A histidine on a short helical stretch sits at the heart of this site on a bacterial antibiotic biosynthesis monooxygenase. Around it lie a largely hydrophobic pocket, a proline-rich loop and several positively charged side chains.

The target sequence is: MDLRPVSKGIGIIILVIDGGAGQLPNVIGIGVEHMYVATNRIKVKKGFGKDMEELFRSRGEVAKEPGFIDFELWQQEGVDEHEEYLVVSRWESEEHHNQWTRSDSFKAAHSGPPTDYIMGRGEFSSYQIRLAYPAEK

The binder, a nanobody, starts as: QVQLQESGGGLVQPGGSLRLSCAASGFTISEYPMSWVRQAPGEGREWVSTIFPDDGDAYYADSVKGRFTIARDNVKNTLYLLMDSLKSDDTAVYYCARIENDWPPSYYWGQGTQVTVSS

Predicted structure:
């Protein structure tokens, strides 16, 4: 498959790929560009995993934030001395995530007592999605 | 290399005042939510106050509203807690904390400074 620039007026605009059969048309799509994933790895005292899950069960105000895509809570398998979770959120951009960290909902969530069953400091990481495939039908 | 070092604690009579300081190194204090949390002997941790990066919005526990003020000095990279009208119930170890910019809150803690209000 060849990529060719498309000129509009005196400039060059975004390359348009004619979508045929196959999987390649979506590889160049703008939808995955700049998408940002934030993760926070959290250790939880043994026996408090359901309390941790309940903390996130309600959708909360973060689901209404501009650029929010989705949220998942992953429990790590095979951990015996504590319970461990990865808090995963997806955003249209890092800027959207940063705007949420300045929001009233963020401030309200961060103005209160520490959660006693959370052990130590969380481990924050961030990612850009570089490649994604939808399932084929 | 993130470090938080509290100071300014001590013994004070009821009604007295203290200023706690928290010198930060390894990061810029104005870029994170910063908090004071206290713990009295035999008790859980009690949130005292948080100050946020943007406009410096500050929030206080009901038990300290009107008596305590959180502030920061971005030039000295130092957080403060100005405590007035101290009561015996304010006796605790006071910790400075940096809060991560995500959910749930997680904390980078200082060493703590003891405040004792003797009746």
């Amino acid at each position: 498959m060849d990529l060719r620039p498309v000129s509009k007026g005196i400039g060059i605009i975004i390359l348009v790929i004619d979508g045929g059969a196959g999987q390649l048309p979506n590889v160049i799509g703008i939808g995955v560009e700049h998408m940002y994933v934030a993760t926070n790895r959290i250790k939880v005292k043994k026996g408090f995993g359901k309390d941790m899950e309940e903390l996130f069960r309600s959708r909360g105000e973060v689901a209404k934030e501009p650029g929010f895509i989705d949220f998942e809570l992953w429990q790590q398998e095979g951990v015996d001395e504590h319970e461990e979770y990865l808090v995963v959120s997806r955003w249209e951009s890092e800027e959207h995530h940063n705007q949420w960290t300045r929001s009233d909902s963020f401030k309200a969530a961060h103005s209160g007592p520490p959660t006693d069953y959370i052990m130590g400091r969380g481990e924050f990481s961030s990612y850009q999605i570089r490649l994604a495939y939808p399932a084929e039908k | 290399q993130v470090q938080l070092q509290e100071s300014g604690g001590g013994l004070v009579q009821p009604g007295g005042s203290l200023r706690l300081s928290c010198a930060a190194s390894g990061f810029t204090i104005s870029e994170y939510p910063m908090s004071w949390v206290r713990q009295a002997p035999g008790e859980g941790r009690e949130w005292v106050s948080t100050i946020f990066p943007d406009d410096g919005d500050a929030y206080y526990a009901d038990s300290v509203k009107g008596r305590f003020t959180i502030a920061r000095d971005n030039v000295k990279n130092t957080l403060y807690l100005l405590m007035d009208s101290l009561k015996s119930d304010d006796t605790a170890v006071y910790y400075c904390a940096r809060i991560e910019n995500d959910w749930p809150p997680s904390y980078y803690w200082g060493q703590g400074t003891q405040v004792t209000v003797s009746s």

All structures and binding outcomes here are computed, with nothing measured in the lab. Numbering runs sequentially along each chain, without an antibody scheme.

At the outset, the binder's CDR3 loop places Trp103 and Pro104 in the pocket beside that histidine, target His110. CDR2 meets target Arg102 and Lys107, while framework residues cover target Pro114. Each trial makes substitutions in the parent, the best binder design so far.

Trial 1: What does I99L do in CDR3?

Result: It is predicted to improve binding and joins the parent. Ile99 only grazes target His110, whereas leucine rests against it, and binder Thr50 and Glu100 gain hydrogen bonds to the same residue. Branching farther from the backbone may give a closer fit.

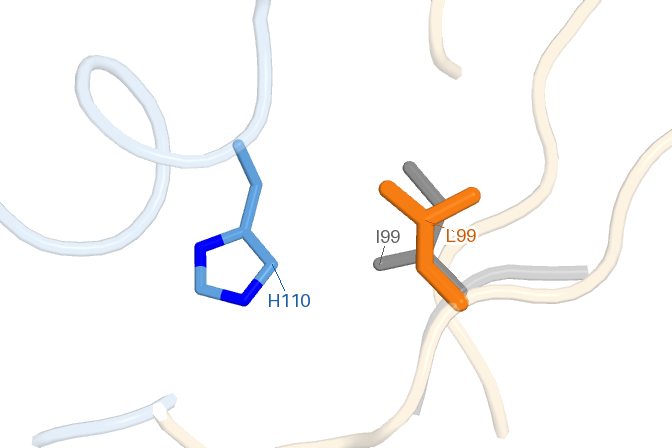
I99L beside His110, with the old side chain gray, the new one orange and the target blue. In every panel, a dashed line is a polar contact in that particular model; only those that persist from model to model count as bonds in the text.

Trial 2: How does Y59I fare in CDR2?

Result: Predicted binding is essentially unchanged, so the parent stays. Isoleucine touches target Lys107 and Ser111 as tyrosine does, suggesting that the ring is dispensable.

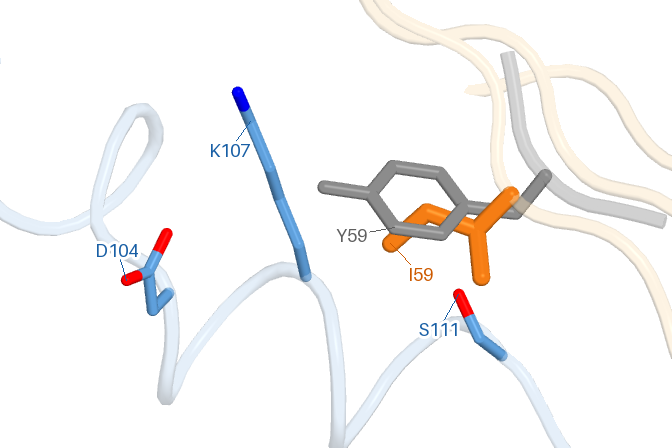
Y59I with target Asp104, Lys107 and Ser111.

Trial 3: What happens with L99A+P104G?

Result: The pair is predicted to impair binding. Ala99 scarcely reaches target His110. Gly104 gives up proline's packing against target Ile42, Met52, Phe56 and Ile118, along with its backbone hydrogen bond to Asn40. Either loss could be responsible.

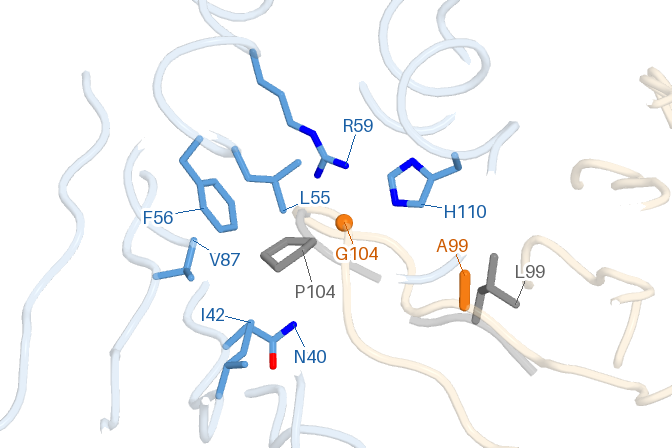
L99A+P104G with target Asn40, Ile42, Phe56 and His110.

Trial 4: What about Y59Q?

Result: The calculation has no real preference, and Tyr59 stays. Glutamine keeps target Ser111 but lets go of Lys107, against which binder Asp57 now packs. This position seems tolerant.

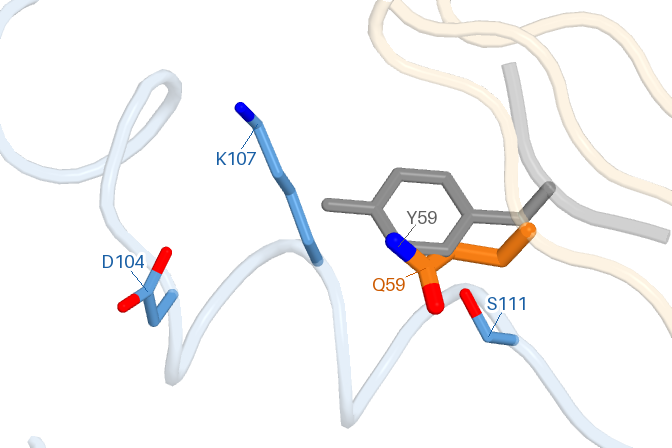
Y59Q near target Lys107 and Ser111.

Trial 5: How does CDR3 respond to D102P?

Result: This is a far poorer predicted binder. Proline retains the backbone hydrogen bond to target His110 but trades contacts with Asn40 and Phe124 for Phe106. Binder Thr50 and Glu100 lose their hydrogen bonds to the histidine, perhaps because the rigid ring reshapes the loop.

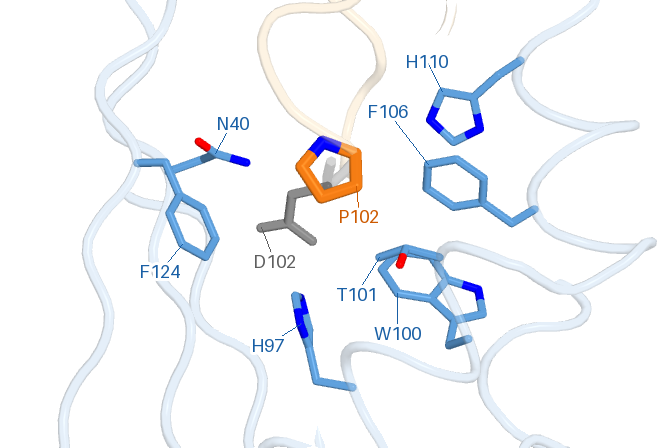
D102P among target Asn40, Phe106, His110 and Phe124.

Trial 6: What comes of W103D+S106D?

Result: Predicted binding holds roughly level, and the parent is retained. Asp103 covers less of the pocket than tryptophan but forms a salt bridge with target Arg59, while Asp106 forms another with target Arg121. Charge pairing may offset the lost packing, though neither substitution is tested alone.

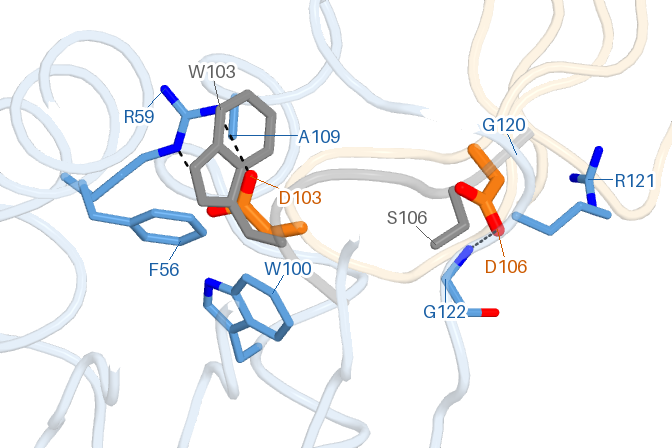
W103D+S106D with target Phe56, Arg59, Trp100 and Arg121.

Trial 7: What is the effect of F52W in CDR2?

Result: The calculation disfavors it. Tryptophan meets target Phe106, Lys107 and His110 just as phenylalanine does, but the hydrogen bonds from binder Thr50 and Glu100 to the histidine disappear. The larger ring may nudge its neighbors out of place.

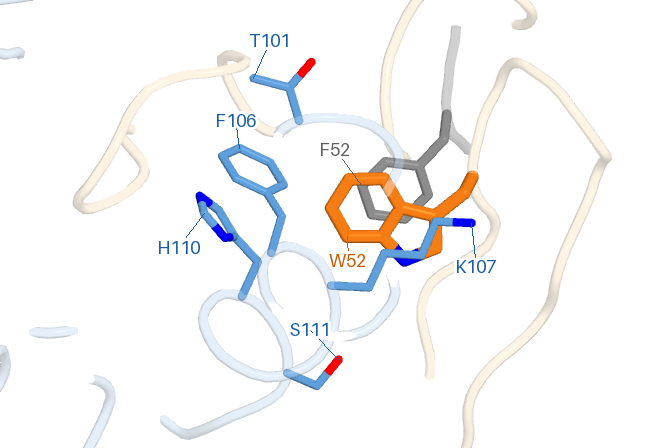
F52W against target Phe106, Lys107 and His110.

Trial 8: And F52Q?

Result: It is predicted to diminish binding sharply. No reliable bound arrangement emerges, so there are no new contacts to interpret. Losing the ring that lies against the target helix is a plausible cause.

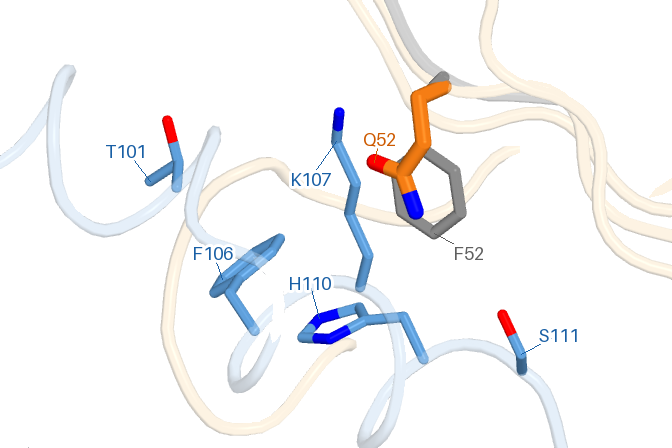
F52Q laid onto the parent's pose, near target Lys107 and His110.

Trial 9: Does D54G make a difference?

Result: Predicted binding hardly moves, and Asp54 is kept. This CDR2 aspartate only brushes target Arg102 in the parent, and glycine makes no lasting contact, so there is apparently little to lose.

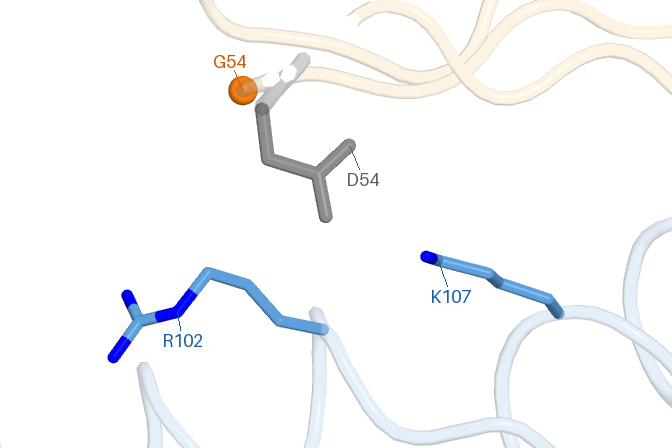
D54G near target Arg102 and Lys107.

Trial 10: Where does D102Q lead?

Result: It is predicted to boost binding and is carried forward. Glutamine keeps the backbone hydrogen bond to target His110 and the contact with Phe124, but leaves Asn40. Next door, binder Trp103 loses target Ala109 and gains Met52, Phe71 and Val87. The benefit may be indirect, with the longer, neutral side chain letting tryptophan settle into the pocket.

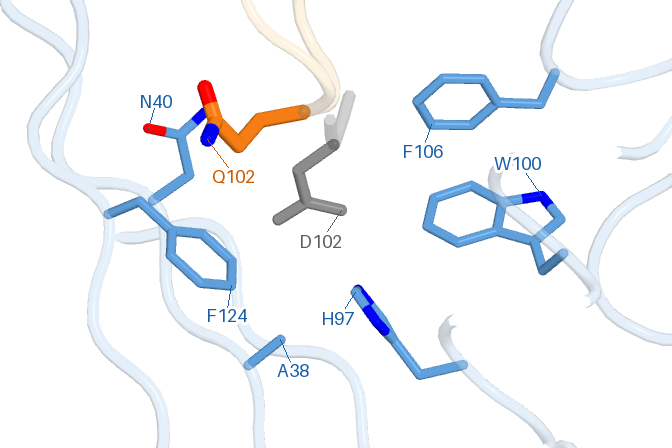
D102Q with target Asn40, Trp100, Phe106 and Phe124.

Trial 11: How does W103L compare?

Result: The variant is a poorer predicted binder. Leucine preserves the backbone hydrogen bond to target Asn40 and touches Phe56 and Trp100, but misses Met52, Leu55, Arg59, Phe71 and Val87. It probably underfills the pocket, and unlike aspartate it offers no salt bridge in return.

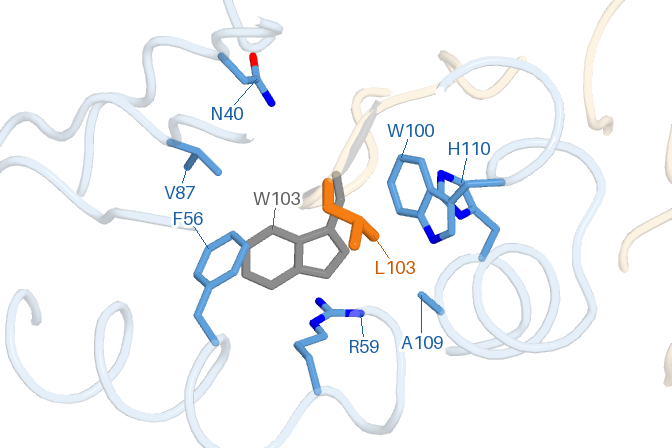
W103L among target Phe56, Arg59, Val87 and Trp100.

Trial 12: What does D54M+Q102N do?

Result: Together they are predicted to diminish binding. Met54 gains packing against target Arg102, while Asn102 exchanges target Phe124 for Asn40. Binder Trp103 also slips away from target Met52, Leu55 and Val87. That hints at the shorter amide as the cause, without isolating it.

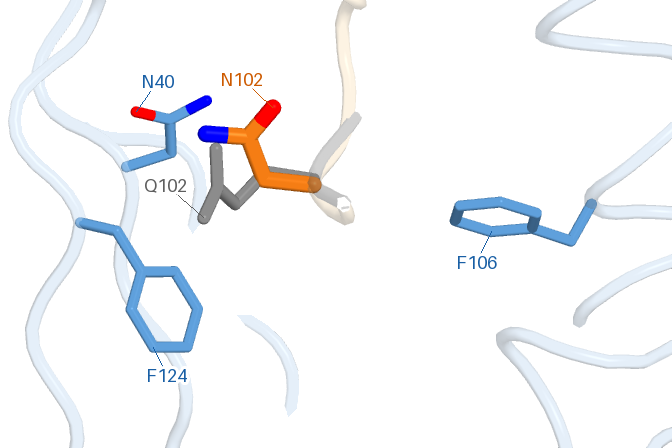
Q102N with target Asn40, Phe106 and Phe124.

Trial 13: What follows from T50R in CDR2?

Result: It is strongly disfavored by the calculation. Arginine keeps threonine's hydrogen bond to the backbone of target His110, packs against that residue and adds a bond to the Gly112 backbone. These apparent gains do not explain the outcome.

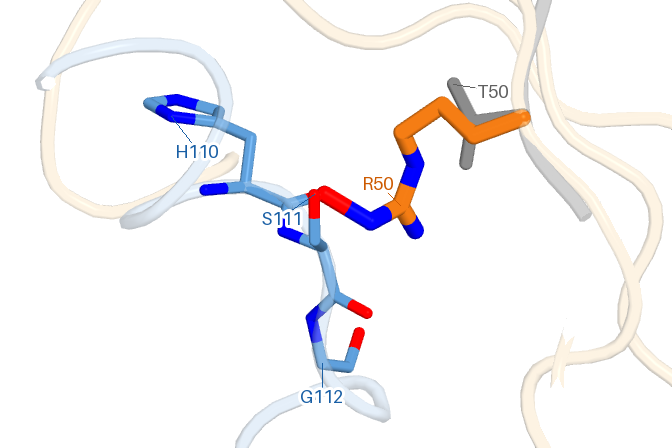
T50R beside target His110, Ser111 and Gly112.

Trial 14: How about T50D+D57A?

Result: The pair is predicted to impair binding severely. In the parent, Thr50 bonds to the backbone of target His110, and Asp57 forms a salt bridge with target Lys107. Alanine cannot make that bridge, but the variant's placement is too uncertain to show what fails.

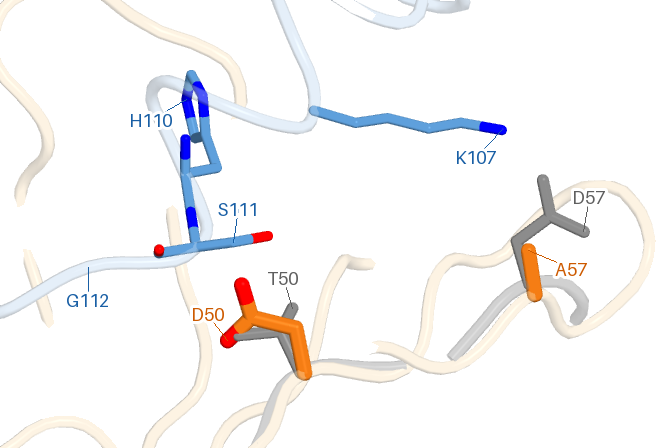
T50D+D57A laid onto the parent's pose, with target Lys107 and His110.

Trial 15: What does F52T change?

Result: It yields a much poorer predicted binder. Threonine still reaches target Lys107 but loses His110, and binder Arg45 loses its salt bridge to target Asp116. Alongside the tryptophan and glutamine variants, this suggests that phenylalanine has a well-matched size and shape.

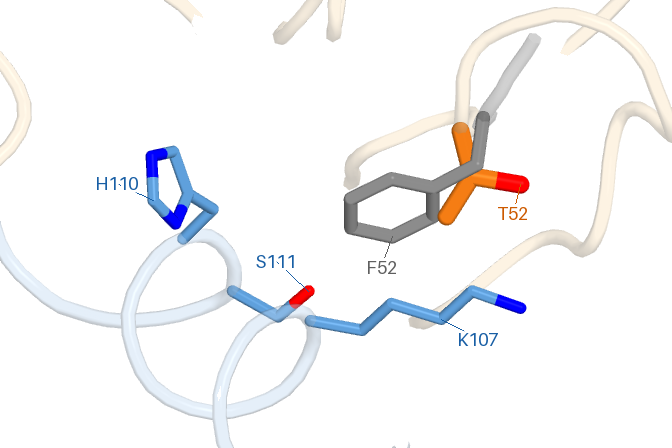
F52T near target Lys107, His110 and Ser111.

Trial 16: How does Q102L turn out?

Result: Leucine is predicted to impair binding. It maintains glutamine's contacts and adds target Asn40, yet binder Trp103 loses target Met52, Phe71 and Val87. Again, this position seems to act through its neighbor.

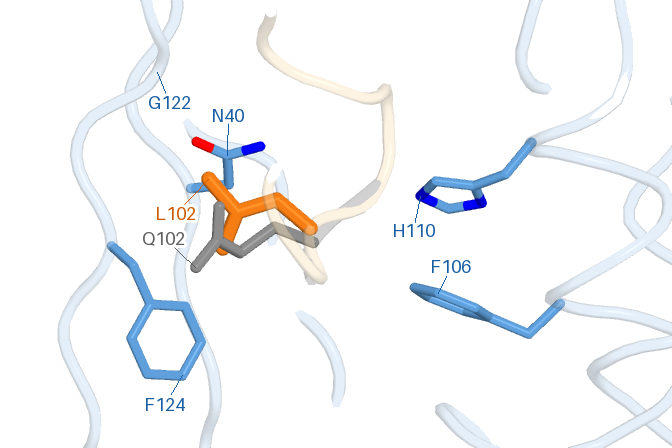
Q102L with target Asn40, His110 and Phe124.

Trial 17: What happens with D54F+S106T?

Result: The pair is favored by the calculation and becomes the parent. Phe54 lies against target Arg102, which aspartate only skims. Thr106, like serine, touches target Arg121 and hydrogen-bonds to the Gly122 backbone. Aromatic rings pair well with arginine, and threonine might steady the loop, but the credit cannot be divided.

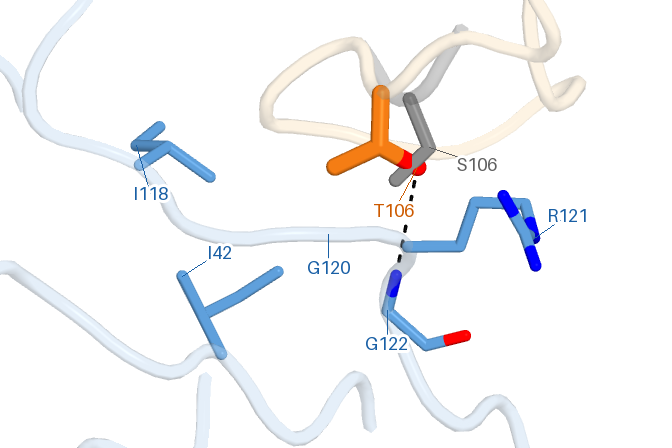
S106T beside target Ile118, Arg121 and Gly122.

Trial 18: What does T106H do?

Result: It is predicted to diminish binding greatly. Histidine bonds to the backbone of target Ile118 and Gly120 instead of Gly122 and no longer packs against Arg121. Binder Thr50 and Leu99 also lose their hold on target His110, suggesting that the extra bulk shifts the wider interface.

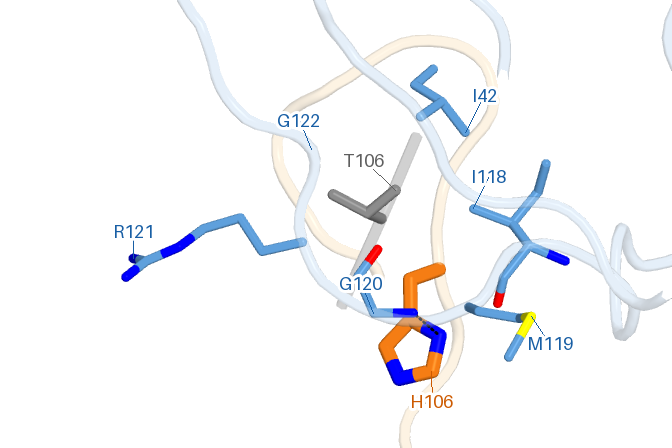
T106H with target Ile118, Gly120, Arg121 and Gly122.

The best design overall carries D54F+I99L+D102Q+S106T. It is a far better predicted binder than the starting nanobody, and its interface is modelled with confidence.

Its sequence is: QVQLQESGGGLVQPGGSLRLSCAASGFTISEYPMSWVRQAPGEGREWVSTIFPFDGDAYYADSVKGRFTIARDNVKNTLYLLMDSLKSDDTAVYYCARLENQWPPTYYWGQGTQVTVSS

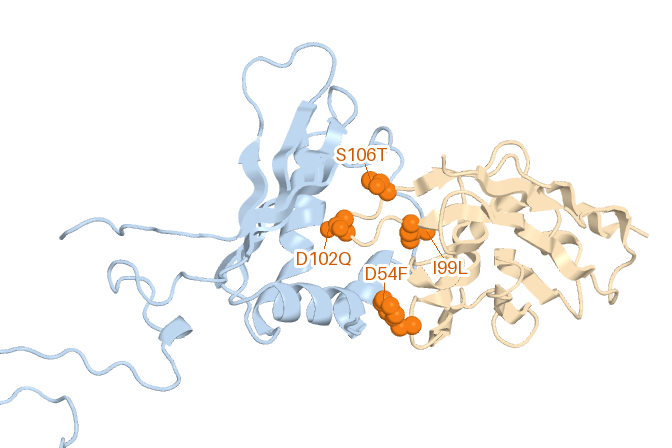
The final complex, with the target pale blue, the binder pale orange and the substituted side chains as orange spheres.

For this target, the predictions favor a binder that surrounds His110 and fills the adjacent pocket. Around the histidine, they prefer binder Leu99, a medium-sized aromatic ring in Phe52 and a small hydrogen-bonding side chain in Thr50. In the pocket, they favor binder Trp103 and Pro104, with glutamine at 102 apparently helping to seat the tryptophan. Aspartates at binder 103 and 106 together, paired with target arginines, come out about even.

Toward the edges, the calculation favors binder Phe54 and Thr106 as a pair, while position 59 accepts varied chemistry. It disfavors arginine at binder 50, larger or polar replacements at 52, proline or leucine at 102, leucine at 103 and histidine at 106, as well as trimming 99 and 104 together. Several disfavored substitutions keep or add contacts of their own while their neighbors lose theirs, so each is best judged across the whole predicted interface.